The target was probable cold shock protein A, from bacteria.

Target sequence: MAQGIVKWFNSEKGFGFIEPEEGGADVIVHYTSIEGNGFRTLEENQRVEFDVVSGDRGLQARNVRLV

Starting antibody Fv, with the heavy and light chains each numbered sequentially: VH: QVQLVQSGAEVKKPGSSVKVSCKASGGSFIFNVFGWVRQAPGQGLEWVGSVLPFFDQTNYARKFQGRVTITADKSSNIAYMELTSLRFEDTAVYYCARDFEVDPSSSSKRSAFAMAVWGQGTTVTVSS VL: QSALTQPPSASGSPGQSVTISCTGTYNDDGGIEYVSWYQQHAGKVPKLMIFEVSNRPSGVPDRFSGSKSGNTASLTVSGLQAEDEADYYCSSYKGQELIAVFGGGTKLTVL

Computed backbone of the complex, before any changes:
């Protein structure tokens, strides 16, 4: 479980990036990985908690929620 | 500069399939939405479908559901559109188009999806 | 599916202003909010002229402007020039779903 700050999120494209609190590469977040119901979105500078999944394309966030 | 270069013209028989390629150069591939748009002779623009390569996320216009498959090959930076069970009315120019460039390190907020960059088009002719 | 309705034609004389409308049907609330406009000269590929209702890409003259009121988006071409004679398409999309739709197109004639 990691924490970070939403760097930006584009609700119309359905994805954005989180700057991890501990540094390192930005973590991409897809709207389907945001916890909750309805239109899933994030705002710049929101603090979030999330799981990190590593893959060949880079880091991706899962189970993203506000803290 | 981003460029989209499409495969050459195709002549096909009814009932066959066509796969059109769209090679992207000069930009990021995996973070940008690619759309496919066709235009039959003398007709308007018609959206076929879109792909966002990073997530393998696709969607298709309802009239093409079951006949179209849109894919993206990250290793070659090529998007593909395959249309099956071709009919005479599928005769059209098929365009690929791409959204504005997404820079993951930029703080700039980007606008909603728009087809900012267009390929040259691929003429597909369906005739017996 | 949502539909976008455009007049099939519009015309004006050089120097005049012409407005082309794009009306959403069935009140698709995602479509009209994020309308784009494309210009297509005969035999050429489409070119993005307006995005997000009213923004111009770099290189598009400021005599092309966009606006929205209710379920109707508008493209206005002021200071009409001969080279503005083309087909114009509005387009909308549902953001997270990657769905786009085009209007039927408007043939703009410069008299």
């Amino acid at each position: 479980m990691a924490q970070g700050i939403v760097k930006w999120f584009n609700s119309e494209k359905g994805f954005g990036f989180i700057e991890p609190e501990e540094g390192g590469a930005d973590v991409i977040v897809h709207y389907t990985s945001i916890e909750g119901n309805g239109f899933r979105t994030l705002e710049e500078n929101q603090r979030v908690e999330f799981d990190v999944v590593s893959g060949d394309r880079g880091l991706q966030a899962r189970n993203v929620r506000l803290v | 500069q981003v460029q989209l270069v499409q495969s050459g013209a195709e002549v096909k028989k009814p009932g066959s399939s066509v796969k059109v390629s769209c090679k992207a150069s000069g930009g990021s591939f995996i973070f940008n939405v690619f759309g496919w748009v066709r235009q039959a002779p003398g007709q308007g623009l018609e959206w076929v479908g879109s792909v966002l390569p990073f997530f393998d996320q696709t969607n298709y216009a309802r009239k093409f559901q079951g006949r179209v498959t849109i894919t993206a090959d990250k290793s070659s930076n090529i998007a593909y559109m395959e249309l099956t069970s071709l009919r005479f009315e599928d005769t059209a120019v098929y365009y690929c188009a791409r959204d504005f460039e997404v820079d993951p390190s930029s703080s700039s907020k980007r606008s909603a999806f728009a087809m900012a960059v267009w390929g040259q088009g691929t003429t597909v002719t369906v005739s017996s | 599916q949502s539909a976008l309705t455009q007049p099939p034609s519009a015309s004006g004389s050089p120097g005049q202003s012409v407005t082309i409308s794009c009306t959403g049907t069935y009140n698709d609330d995602g479509g009209i909010e994020y309308v784009s406009w494309y210009q297509q000269h005969a035999g050429k590929v489409p070119k993005l002229m307006i995005f997000e209702v009213s923004n111009r890409p770099s290189g598009v003259p400021d005599r092309f402007s966009g606006s929205k009121s209710g379920n109707t988006a508008s493209l206005t071409v002021s200071g009409l020039q001969a080279e503005d004679e083309a087909d114009y398409y509005c387009s909308s999309y549902k953001g997270q779903e990657l769905i786009a739709v085009f209007g039927g197109g408007t043939k703009l004639t410069v008299l």

Nothing was measured experimentally; all structures and binding effects are computational predictions.

Our model estimated that heavy F55L, in CDR-H2, greatly diminished binding. The phenylalanine had lain against target F15, I28, H30 and Q60, a patch suited to a broad, flat ring. The leucine variant could not be placed reliably on the target, so lost packing was only an inferred cause. The starting design remained the parent sequence.

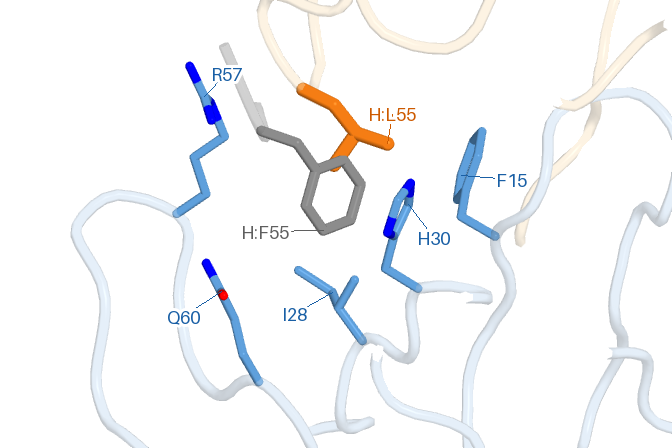
Heavy F55L, with the old side chain in gray, the new one in orange, and target F15, I28, H30, R57 and Q60 in blue. Here and below, any dashes link polar atoms that lie close in one sampled model; the description keeps to bonds found in a majority of the models.

With heavy F54I, one position earlier, the binder likely ranked alongside the parent sequence. Isoleucine preserved the packing against target I28 and R57, although the backbone hydrogen bonds from this position and heavy P53 to target R57 disappeared. A branched hydrophobic side chain apparently sufficed here, but the swap was not kept.

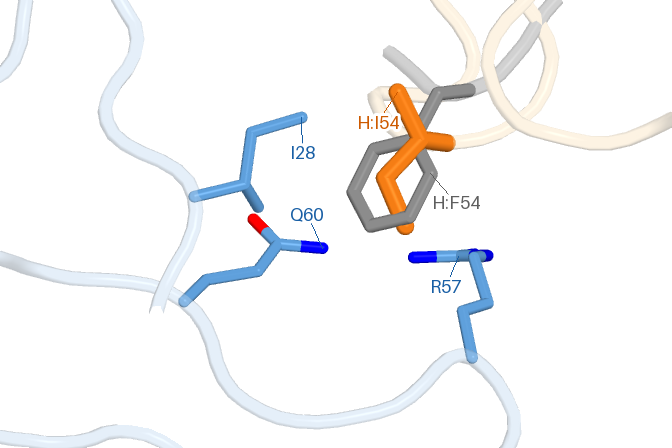
Heavy F54I beside target I28, R57 and Q60.

Once heavy L52R was introduced into CDR-H2, binding was expected to decrease. Leucine had rested on target F15, whereas the arginine variant yielded no dependable binding geometry. A charged group was plausibly a poor partner for that nonpolar ring, and leucine was retained.

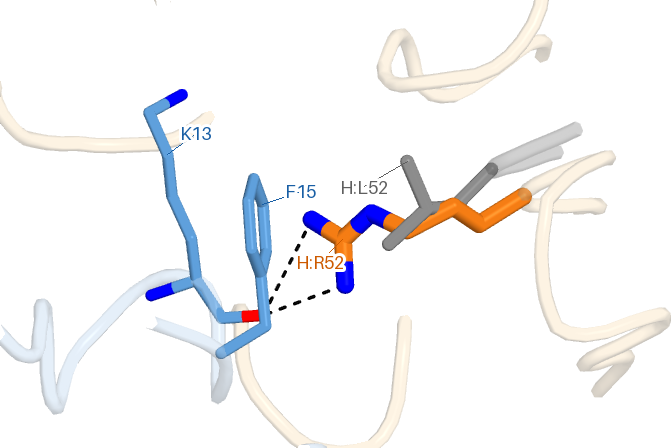
Heavy L52R beside target K13 and F15.

The heavy R110F variant was predicted to associate with the target about as readily as the parent sequence. This CDR-H3 position gave up a backbone hydrogen bond to target N10 and instead set its new ring against target W8. The changes may have offset each other, and the swap was dropped.

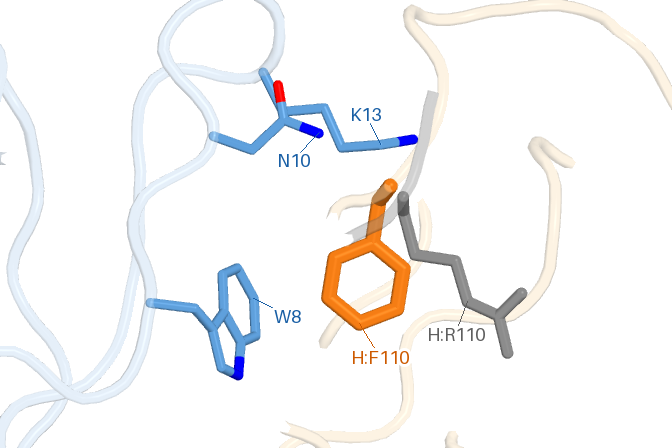
Heavy R110F with target W8, N10 and K13.

By our model's estimate, heavy F55K sharply weakened binding. It put a flexible, positively charged side chain in place of the ring that had covered target F15, I28, H30 and Q60. No trustworthy pose emerged, but lysine was probably ill suited to the nonpolar part of this patch. The parent sequence was unchanged.

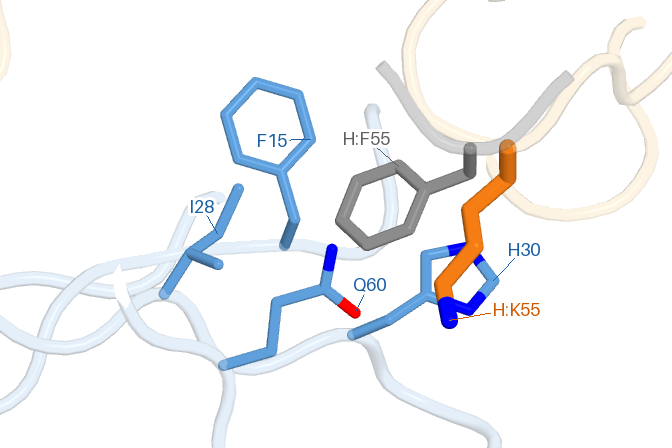
Heavy F55K with target F15, I28, H30 and Q60.

With light Q96R, in CDR-L3, the design likely ranked above the parent sequence as a binder. Glutamine and arginine both hydrogen-bonded to the backbone of target S11 and R40, paired backbone to backbone with target E12, and lay against target G14, Y31 and F39. These unchanged contacts did not explain the gain, although arginine's charged guanidinium group may have been a better donor to backbone carbonyls. The swap was carried forward.

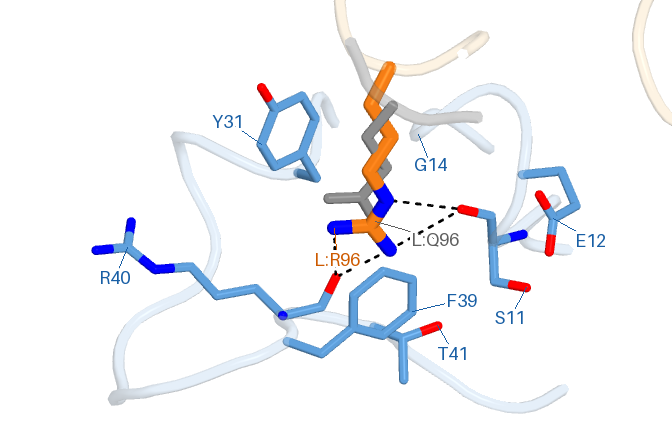
Light Q96R among target S11, E12, G14, Y31, F39, R40 and T41.

With heavy S111Y added in CDR-H3, binding was expected to increase over the updated parent sequence. Serine had made a backbone hydrogen bond to target N10; tyrosine kept it and added a similar bond to target K13. Since the new contact involved the backbone, the larger residue may have helped by adjusting how the loop sat. It joined light Q96R in the parent sequence.

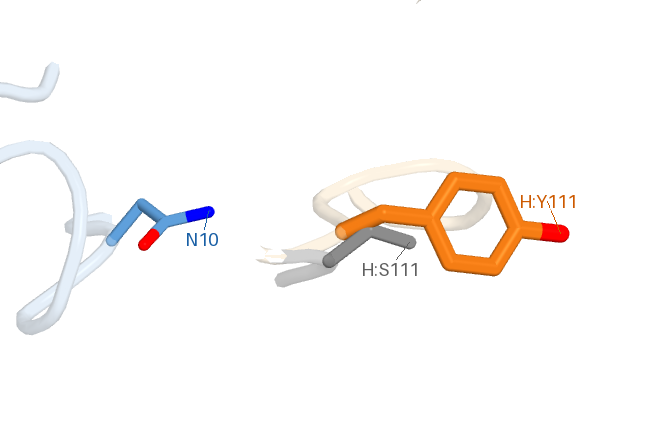
Heavy S111Y next to target N10.

The heavy F55T variant was predicted to associate far less readily than the parent sequence. Threonine still reached target H30, but no longer F15, I28 or Q60. Nearby, heavy L52 lost its packing against target F15, and heavy Q57 lost its hydrogen bond to target H30. A new contact between heavy I30 and target R57 did not appear to compensate. The large ring thus seemed to support its CDR-H2 neighbors as well as cover the target, and it was retained.

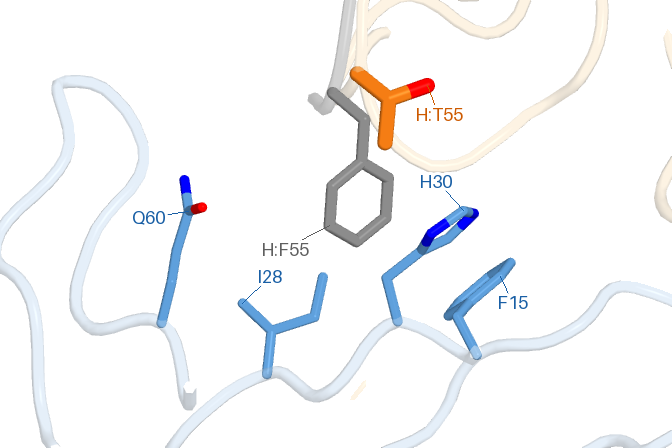
Heavy F55T facing target F15, I28, H30 and Q60.

Our model indicated that heavy F100D, in CDR-H3, reduced binding. Phenylalanine had only grazed target K13, and aspartate formed no lasting target contact despite its complementary charge. Light Y34 gained a hydrogen bond to target E12, while heavy F54 lost its backbone bond to target R57. The cost may have been indirect, perhaps through the ring's role in shaping the loop. The swap was discarded.

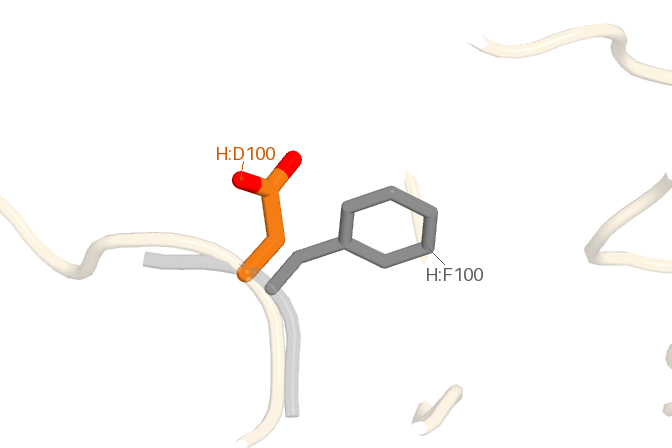
Heavy F100D, with no target residue near enough to be drawn.

Carrying heavy S107T, also in CDR-H3, the binder likely ranked level with the parent sequence. Serine had just brushed target W8 and E44, and threonine made no persistent contact. A conservative change at so peripheral a position seemed to matter little, and serine stayed.

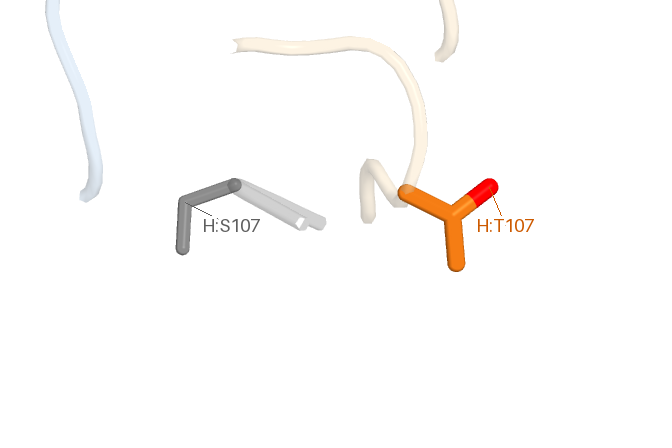
Heavy S107T, with the old binder overlaid on the new pose and no target residue close enough to show.

For light R96Y, binding was expected to fall relative to the parent sequence. Tyrosine kept the backbone pairing with target E12 and the contact with target Y31. However, it lost the hydrogen bonds to the backbone of target S11 and R40, along with the packing against target G14 and F39. Light Y34 gained a hydrogen bond to target E12, apparently too little to compensate. The site seemed to prefer a long, flexible hydrogen-bond donor to a rigid ring, and arginine was kept.

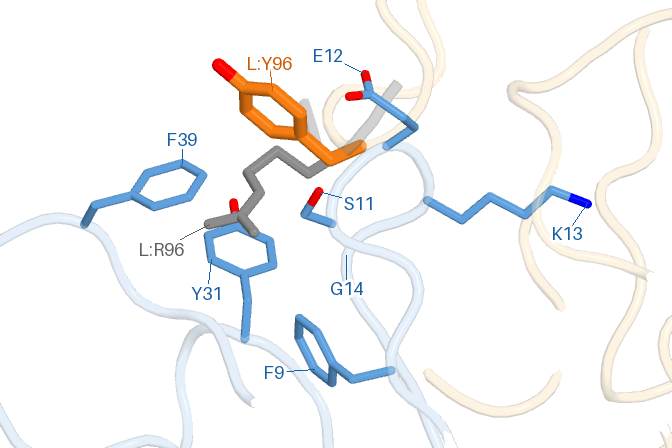
Light R96Y among target F9, S11, E12, K13, G14, Y31 and F39.

The heavy P104V variant was modelled as associating less readily than the parent sequence. At this CDR-H3 position, both residues made a backbone hydrogen bond to target W8 and rested against target F17, so local contacts did not account for the decline. Elsewhere, heavy F54 lost its backbone bond to target R57. Proline's restricted backbone may have held the loop in a favorable shape, and the swap was not adopted.

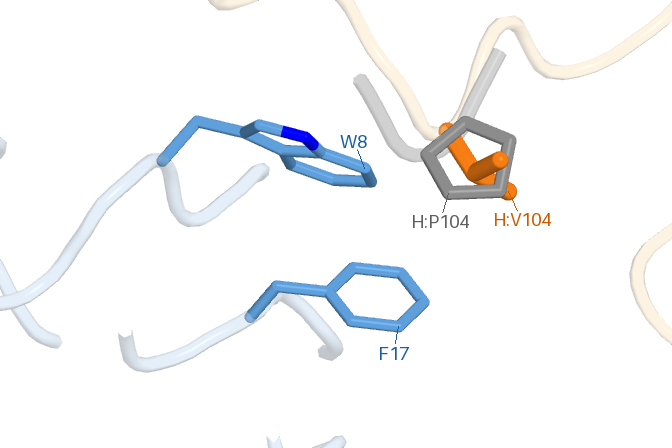
Heavy P104V beside target W8 and F17.

Our model estimated that heavy F55L, now tested with light Q96R and heavy S111Y present, diminished binding. This time a pose was available: leucine touched target H30 but missed F15, I28 and Q60, and heavy Q57 lost its hydrogen bond to target H30. The penalty was less severe than in the starting design, yet hydrophobic character alone again seemed insufficient. Phenylalanine remained.

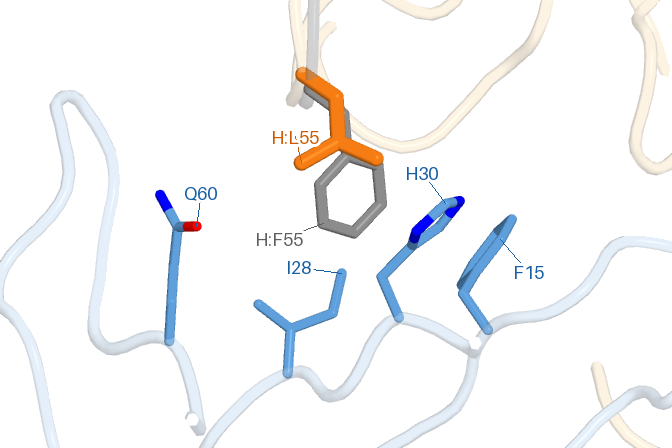
Heavy F55L facing target F15, I28, H30 and Q60.

With heavy L52F, the design likely outranked the parent sequence as a binder. Like leucine, phenylalanine sat against target F15, and it acquired no new partner. An aromatic ring may have fitted that target ring more fully, a reading consistent with the predicted loss when arginine occupied this position. The swap entered the parent sequence.

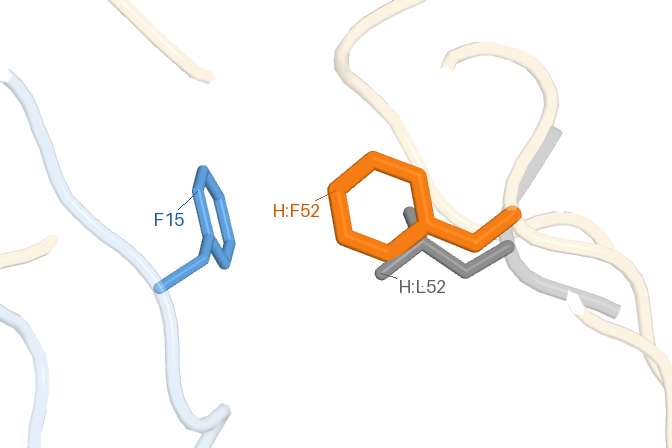
Heavy L52F next to target F15.

After heavy D56S, in CDR-H2, binding was expected to stay about level with the parent sequence. The aspartate's salt bridge to target R57 gave way to a glancing contact, and heavy P53 lost its backbone hydrogen bond to the same arginine. These interactions apparently added little net benefit, possibly because water competes for such polar groups. The swap was not carried forward.

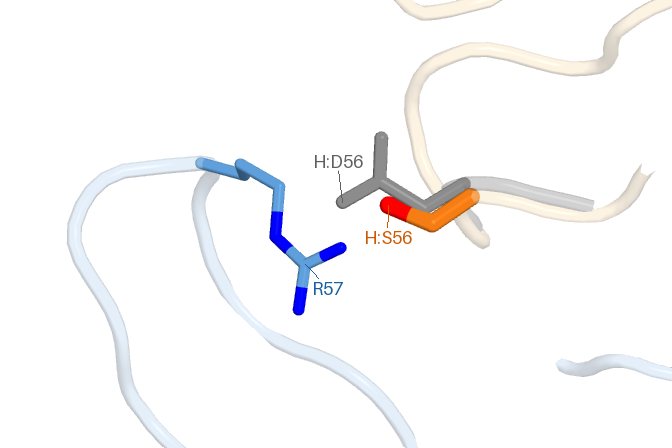
Heavy D56S next to target R57.

The best design overall combined light Q96R, heavy S111Y and heavy L52F. It was predicted to bind far better than the starting design, and its interface was modelled with confidence.

Final sequence: VH: QVQLVQSGAEVKKPGSSVKVSCKASGGSFIFNVFGWVRQAPGQGLEWVGSVFPFFDQTNYARKFQGRVTITADKSSNIAYMELTSLRFEDTAVYYCARDFEVDPSSSSKRYAFAMAVWGQGTTVTVSS VL: QSALTQPPSASGSPGQSVTISCTGTYNDDGGIEYVSWYQQHAGKVPKLMIFEVSNRPSGVPDRFSGSKSGNTASLTVSGLQAEDEADYYCSSYKGRELIAVFGGGTKLTVL

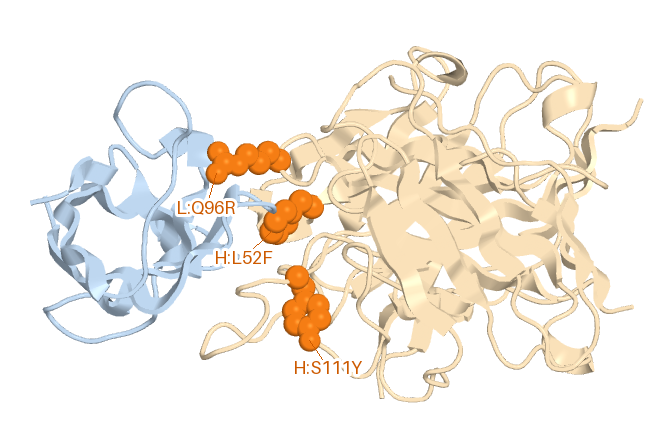
The final complex, with the target in pale blue, the binder in pale orange, and the side chains changed by light Q96R, heavy S111Y and heavy L52F as orange spheres.

Taken together, the predictions favored covering the target's exposed aromatic and nonpolar residues with similar side chains. Heavy F55 was the most sensitive position tested and appeared to need its ring over target F15, I28, H30 and Q60. Heavy position 52 did best with phenylalanine against target F15, while heavy position 54 accepted either phenylalanine or isoleucine. Heavy P104 lay against target F17, and heavy F31 and V102, which were never varied, extended the nonpolar contact.

Around this core, the predictions favored a long hydrogen-bond donor at light position 96, preferably arginine, to reach the backbone of target S11 and R40. They also favored tyrosine over serine at heavy position 111, near target N10. Salt bridges from heavy D99 to target K13 and from heavy K74 to target D56 were present but untested, while heavy positions 56, 107 and 110 tolerated the swaps tried. The changes to avoid, by these predictions, were smaller or charged residues at heavy 55, arginine at heavy 52, tyrosine at light 96, and swaps such as heavy F100D and P104V that may disturb the shape of CDR-H3.